# Tuning a minibinder against a Sphingomonas DUF3052 protein

The starting design is a 93-residue minibinder that sits mainly on loops of its target, a DUF3052 family protein from Sphingomonas. Every structure and every effect on binding described here is computed, not measured.

Target sequence: MTPDSASLAAQLNLKRGMRVWVSGVPQEIAAAIDATVPGLSIEAAPSAGLDAALVVVPSREALATALERLRGLLAPSSFVWIGWRQGALGLDSPQLGDLVGPGWLVDVEPLVLVPGWRATKLVPRRRERVGG

Starting design: QRALSSAGSMFSALDENGQPDPRYERLGALFERAIDGSDEYYRDPRKAAAARRVKERADETWLAMEDGASEEEAEREFERFVRREIRAVEAAQ

The predicted pose of the binder on its target:
Amino acid sequence: MTPDSASLAAQLNLKRGMRVWVSGVPQEIAAAIDATVPGLSIEAAPSAGLDAALVVVPSREALATALERLRGLLAPSSFVWIGWRQGALGLDSPQLGDLVGPGWLVDVEPLVLVPGWRATKLVPRRRERVGG
Amino acid sequence: QRALSSAGSMFSALDENGQPDPRYERLGALFERAIDGSDEYYRDPRKAAAARRVKERADETWLAMEDGASEEEAEREFERFVRREIRAVEAAQ
């Protein structure tokens, strides 16, 4: 366990008490994050009431699948980090842009995880008000 | 300051611009002050379950504020809920 794992948890806004789905991340890294954040619950599959997700995807298809799995499971205050190896998604931008489409998530915060690996933070899109 | 930030707990939310929403942060701060920084609400199963219920209520309160509910009334109702939850879970011990 190195200081880099504690710094990673902080960069990803992973806080005590959160339930977090982690996928596509080496088990040693996931375990290190769990060890540095008190009361964090790392889950191998998403479930209703999830506070956060950290999903590293190898392809656009895997991204689409991950987003579909999250549909309906996030709370209004939840967020999702999508990570990828630079170049794997064919993007010039630090954000996913059109890959998330005009959907239920908004891409708000890019991050360079480590050299050669990118991530971005998605938050639920505010729903249109009901007309009364 | 150390008592005010909800950034140290699961009570953290960003708006669509990636900025913290002060209304949600105030709800989180109310809970964090009520538990006086106790780690038990994130480690003990019964207290953690109460904290989860408080978070669910905070999300509902936040959405109500976005829909036009009075922030002062909503915060008072939330605070009453928080106090009830804490009393219930601590009385059962």

The binder's G8, M10, E32, D39 and Y42 surround target R16. Its third helix runs past target D51, P76 and S77, while binder E16 and E66 reach target R126. Each round alters the parent sequence, meaning the best design so far.

## The contacts around target R16, S77 and R126

Round 1 makes E16D and D59N. Their predicted effect on binding, judged against the parent sequence, is a reduction. Binder N59 keeps the contacts with target P76 and S77, but D16 loses the packing on target V106 and R126 and the hydrogen bond to R126's backbone. Aspartate's shorter reach is the likelier cause.

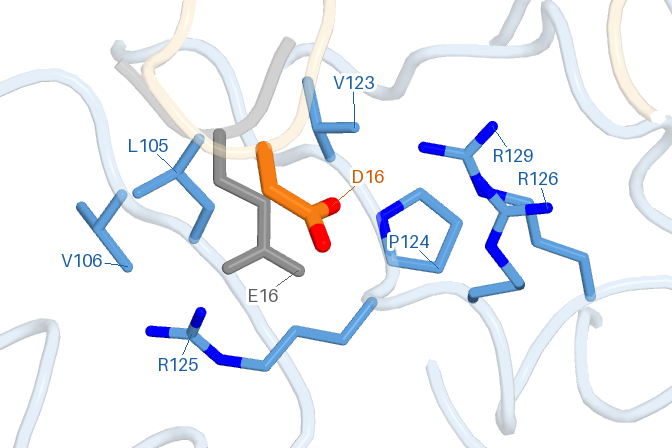
E16D near target V106, R125 and R126, with the old side chain gray, the new one orange and target residues blue. Only one of the repeated predictions is pictured each time, with dashes for its possible hydrogen bonds; the text follows the consensus of the predictions, so the two can differ.

Round 2 puts G8I and K55N on the binder: predicted binding is far down. In the parent, G8 hydrogen-bonds through its backbone to target R16, and K55 forms a salt bridge with target D51. The variant cannot be placed reliably, so a stiffer loop and a missing charge are only possible explanations.

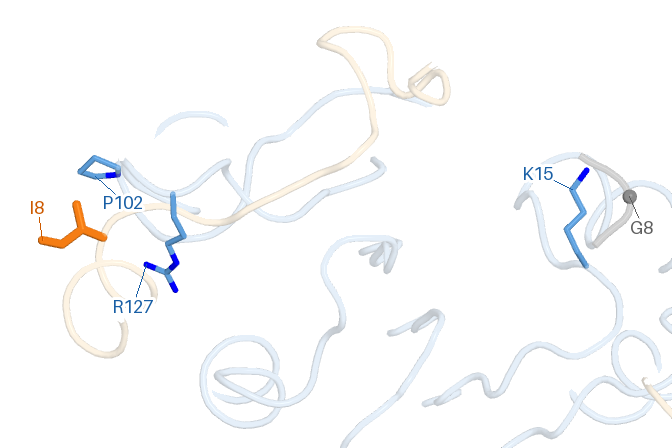
G8I laid onto the parent's pose, with target K15, P102 and R127.

With G37Q and Y42Q in place in round 3, modelled binding falls steeply. Binder Y42 lay against target R16 and G17, whereas Q42 only grazes that arginine, and Q37 loses glycine's faint contact with it. The binder shifts, gaining a hydrogen bond to target K121 but loosening its own M10 and A13 from the interface.

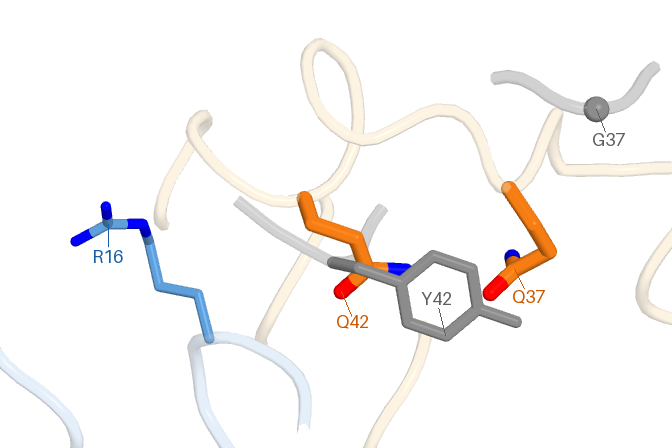
Y42Q and G37Q with target R16, the parent laid onto the new pose.

With G8E and Y24H in round 4, predicted binding weakens greatly. Binder position 8 lets go of target R16, and position 24 trades its hydrogen bond and packing with target S77 for contact with P76. The pose shifts here too. Glycine's flexibility, tyrosine's hydroxyl or both may help seat the binder.

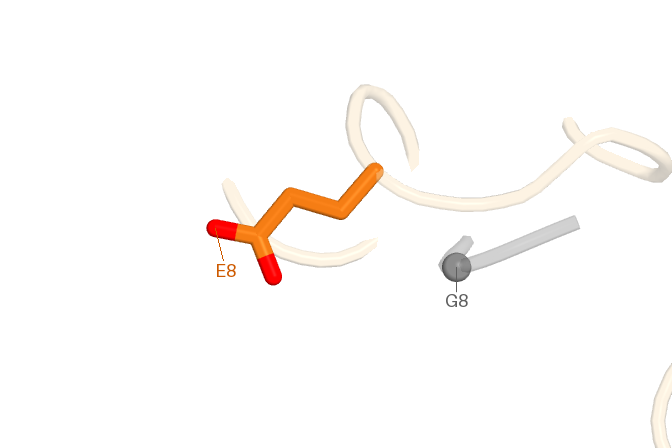
G8E, with the parent laid onto the new pose.

Following Y42K and D59T in round 5, computed binding is sharply reduced. The binder docks differently: position 42 leaves target R16 and G17 for the edge of E109, and position 59 leaves target P76 and S77 for L105 and V123. Altering two separate footholds probably undoes the original arrangement.

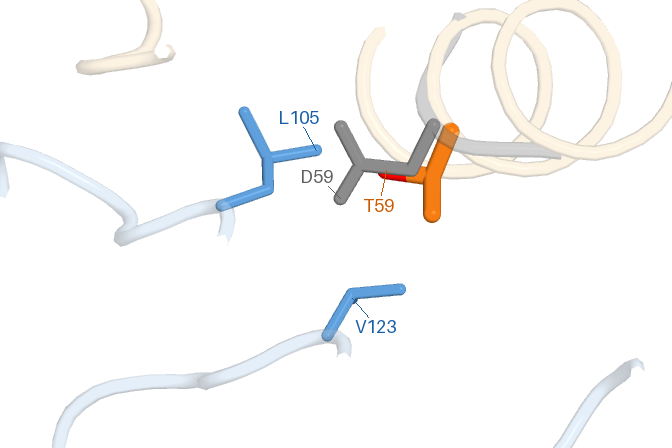
D59T with target L105 and V123, the parent laid onto the new pose.

Round 6 pairs S9E with Y42Q, and the predicted effect is a large reduction in binding. Binder position 9 stays peripheral, while Q42 keeps target R16 but loses G17. Binder K55 gains a hydrogen bond to target S77, but E32 loses its salt bridge to target R16 and R52 its bond to target G17. The tyrosine ring may organize this patch.

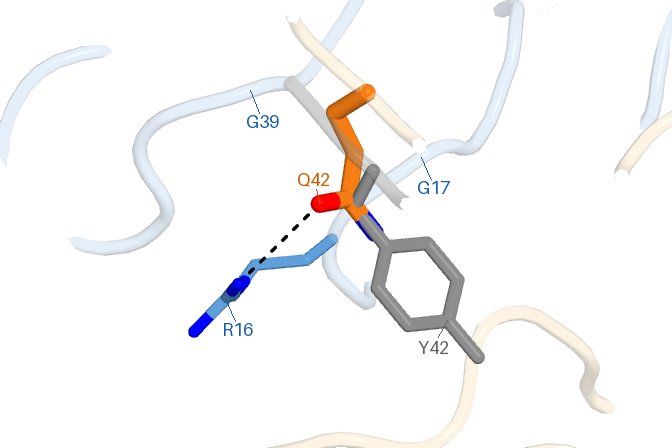
Y42Q beside target R16, G17 and G39.

Round 7 brings E16R, E32F and D59E: predicted binding is far below the parent's. No dependable pose emerges. The original acids met target R126, R16 and S77 respectively, so reversing one charge and removing another plausibly clashes with the needs of this arginine-rich surface.

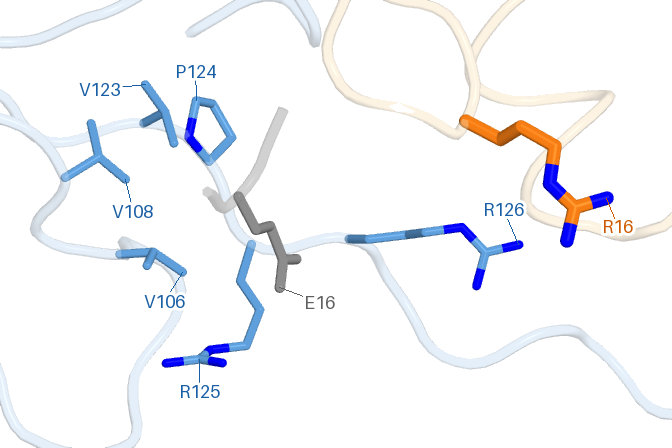
E16R laid onto the parent's pose, near target V106, R125 and R126.

With N17V, G18A and E66L in place in round 8, expected binding falls heavily, and the docking is uncertain. Binder N17 and G18 only brushed target V108, while E66 paired with target R126 and hydrogen-bonded to R129. The cost could come from the lost acid or from a reshaped binder loop.

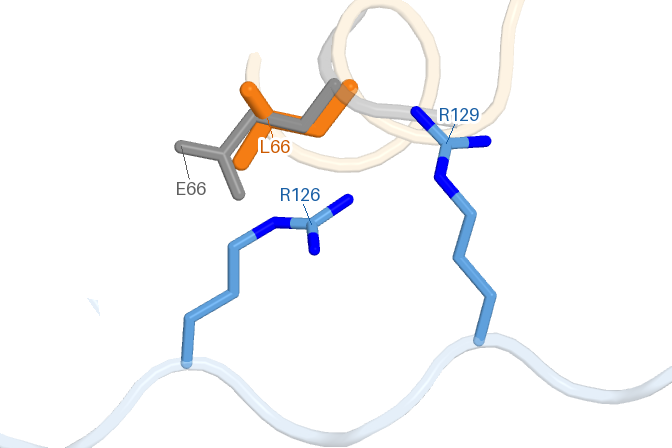
E66L laid onto the parent's pose, with target R126 and R129.

With M10R, Y42Q and W62N in round 9, modelled binding weakens severely. In the parent, M10 and Y42 cover target R16 to M18, and W62 covers target P76 and S77. Polar replacements probably sacrifice that packing, though there is no trustworthy pose to confirm it.

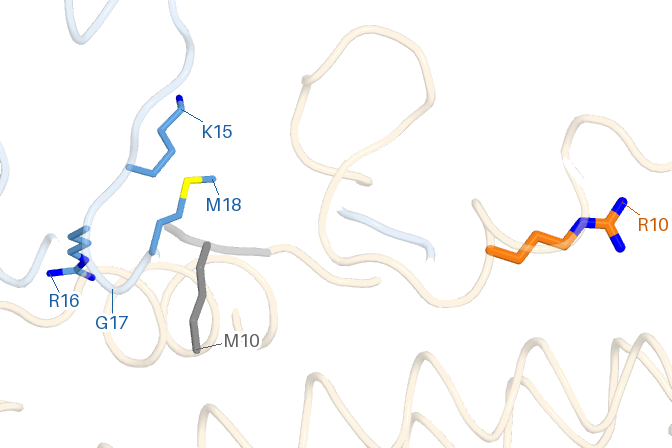
M10R laid onto the parent's pose, beside target K15, R16, G17 and M18.

## The binder's middle helices and short strand

Following D39E and R52Q in round 10, predicted binding is reduced. Binder E39 keeps its charge yet loses the salt bridge to target R16, suggesting that length matters. Binder Q52 merely skims target D51, giving up arginine's salt bridge there and its bonds to the backbone of target G17 and G49.

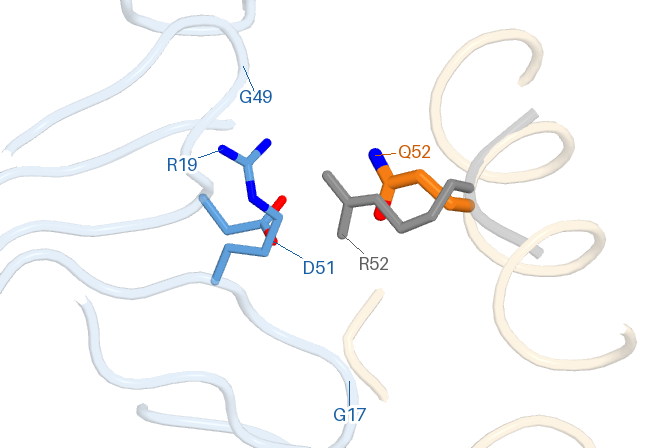
R52Q among target G17, R19, G49 and D51.

Round 11 makes L14V and A48L. The predicted effect on binding is an improvement, and both changes enter the parent sequence. Binder position 14 exchanges packing on target K121 for light contact with K121, V123 and R129. Binder L48 just reaches target G17 and G39, where alanine made no lasting contact.

Nearby, binder R52 drops its bonds to target G49 and D51, gains one to S41, and no longer holds its charge close to target R19. Binder K55 gains a bond to target S77. Reduced repulsion may contribute, but neither change is tested alone.

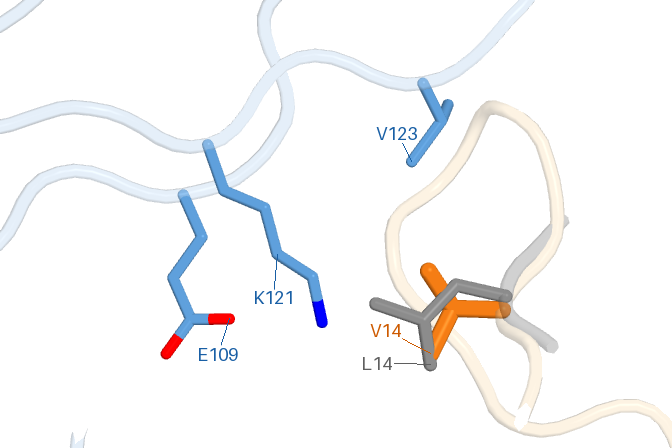
L14V with target E109, K121 and V123.

Round 12 puts A13L, P20N and I86V on the binder: predicted binding is up, and all three are carried forward. Alanine met only target S77, whereas L13 also covers P76, and binder V14 now rests on target V123 and bonds through its backbone to R129. Binder R52 gains a bond to target G39, although some contacts disappear, including M10's backbone bond to target R16. Leucine's larger nonpolar surface is a plausible cause. Binder positions 20 and 86 stay off the target but could act indirectly.

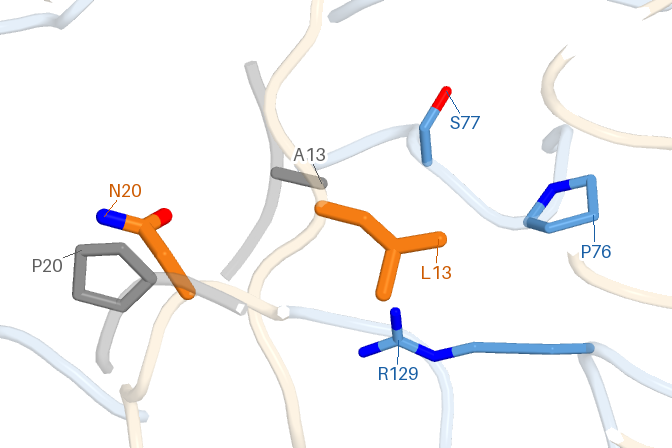
A13L and P20N, with target P76, S77 and R129.

## The binder's loop residues M10 and E16

With E16V and D59Y in place in round 13, computed binding falls sharply, leaving no reliable pose. Valine cannot replace glutamate's side-chain bond to the backbone of target R126, and tyrosine may be too bulky for aspartate's place against target P76 and S77.

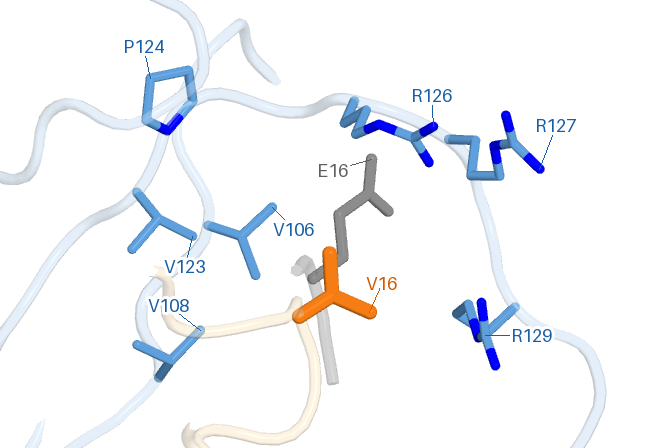
E16V laid onto the parent's pose, near target V106, V123 and R126.

With M10W, E32N and R52S in round 14, predicted binding weakens. Tryptophan makes only glancing contact where methionine fitted against target G17 and M18. Binder N32 loses the salt bridge to target R16, and S52 loses the bonds to target G17, G39 and S41. Any of these losses could contribute.

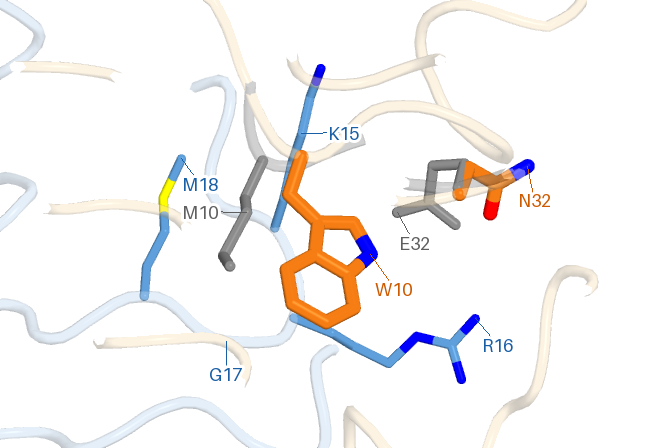
M10W and E32N with target K15, R16, G17 and M18.

Following E16P, Y42H and R43F in round 15, modelled binding is greatly reduced. Binder P16 touches target L105 instead of V106 and R125, and loses the bond to R126. Binder H42 stays on target R16 but loses the backbone bond to G39. Binder F43 newly meets target P38, apparently too little to compensate.

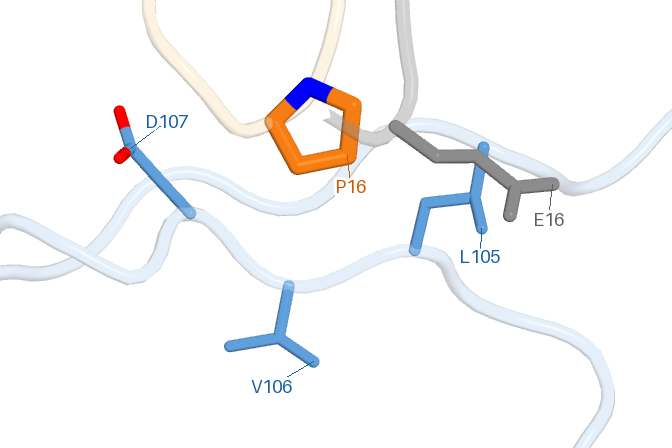
E16P with target L105, V106 and D107, the parent laid onto the new pose.

## The patch around target D51 and P76

Round 16 combines L13N and K55R, whose predicted effect is a large reduction in binding. Binder R55 keeps the salt bridge to target D51 and adds a bond to S77. However, binder N13 loses target P76, and V14 loses its hold on target V123 and R129. This suggests that the strand benefits from a nonpolar residue at 13.

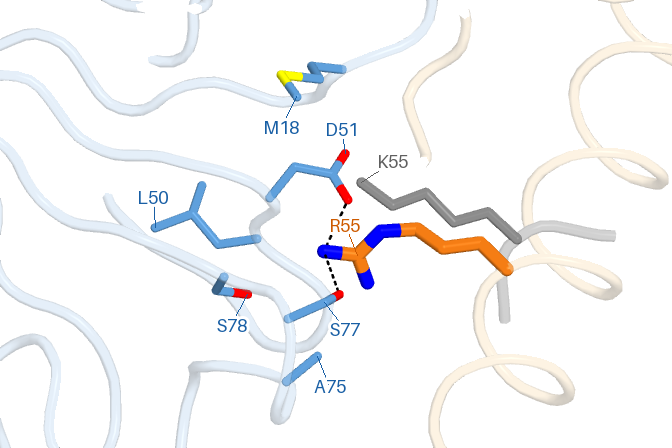
K55R with target M18, D51 and S77.

Round 17 introduces K55H and D59M: predicted binding is far down against the parent. Histidine loses the salt bridge to target D51, and methionine touches target P76 and S77 without aspartate's hydrogen bond. Binder Y24 also loses its bond to target S77. Packing alone seems a poor substitute for these polar pairings.

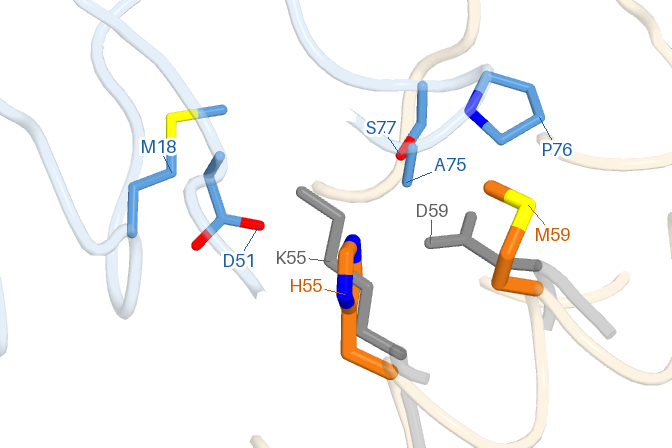
D59M and K55H with target D51, P76 and S77.

## What this target wants from a binder

The best design comes from round 12 and carries A13L, L14V, P20N, A48L and I86V. It is predicted to bind far better than the starting design, with a confidently modelled interface.

Final design: QRALSSAGSMFSLVDENGQNDPRYERLGALFERAIDGSDEYYRDPRKLAAARRVKERADETWLAMEDGASEEEAEREFERFVRREVRAVEAAQ

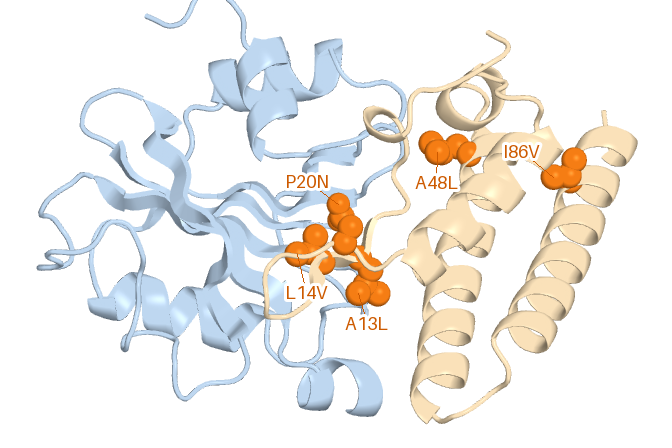
The final complex, with the target pale blue, the binder pale orange and side chains that differ from the start as orange spheres.

The predictions favor acids facing the target's arginines: binder E32 and D39 at target R16, and E16 and E66 at target R126. They favor binder K55 opposite target D51, and the long R52 donating hydrogen bonds to target G17, G39 and S41. Binder Y24 and D59 supply polar partners for target S77.

Among these polar contacts, the preferred packing is nonpolar or aromatic. Binder M10, Y42 and L48 cover the target's R16 loop, L13, W62 and L63 surround target P76, and V14 sits on target V123.

The predicted gains come with nonpolar adjustments at lightly engaged positions. The models argue against removing established charge pairs or making packing residues polar. Every variant replacing binder G8, E16, Y42, K55 or D59 fares worse, though always alongside other changes, so their individual importance remains an inference.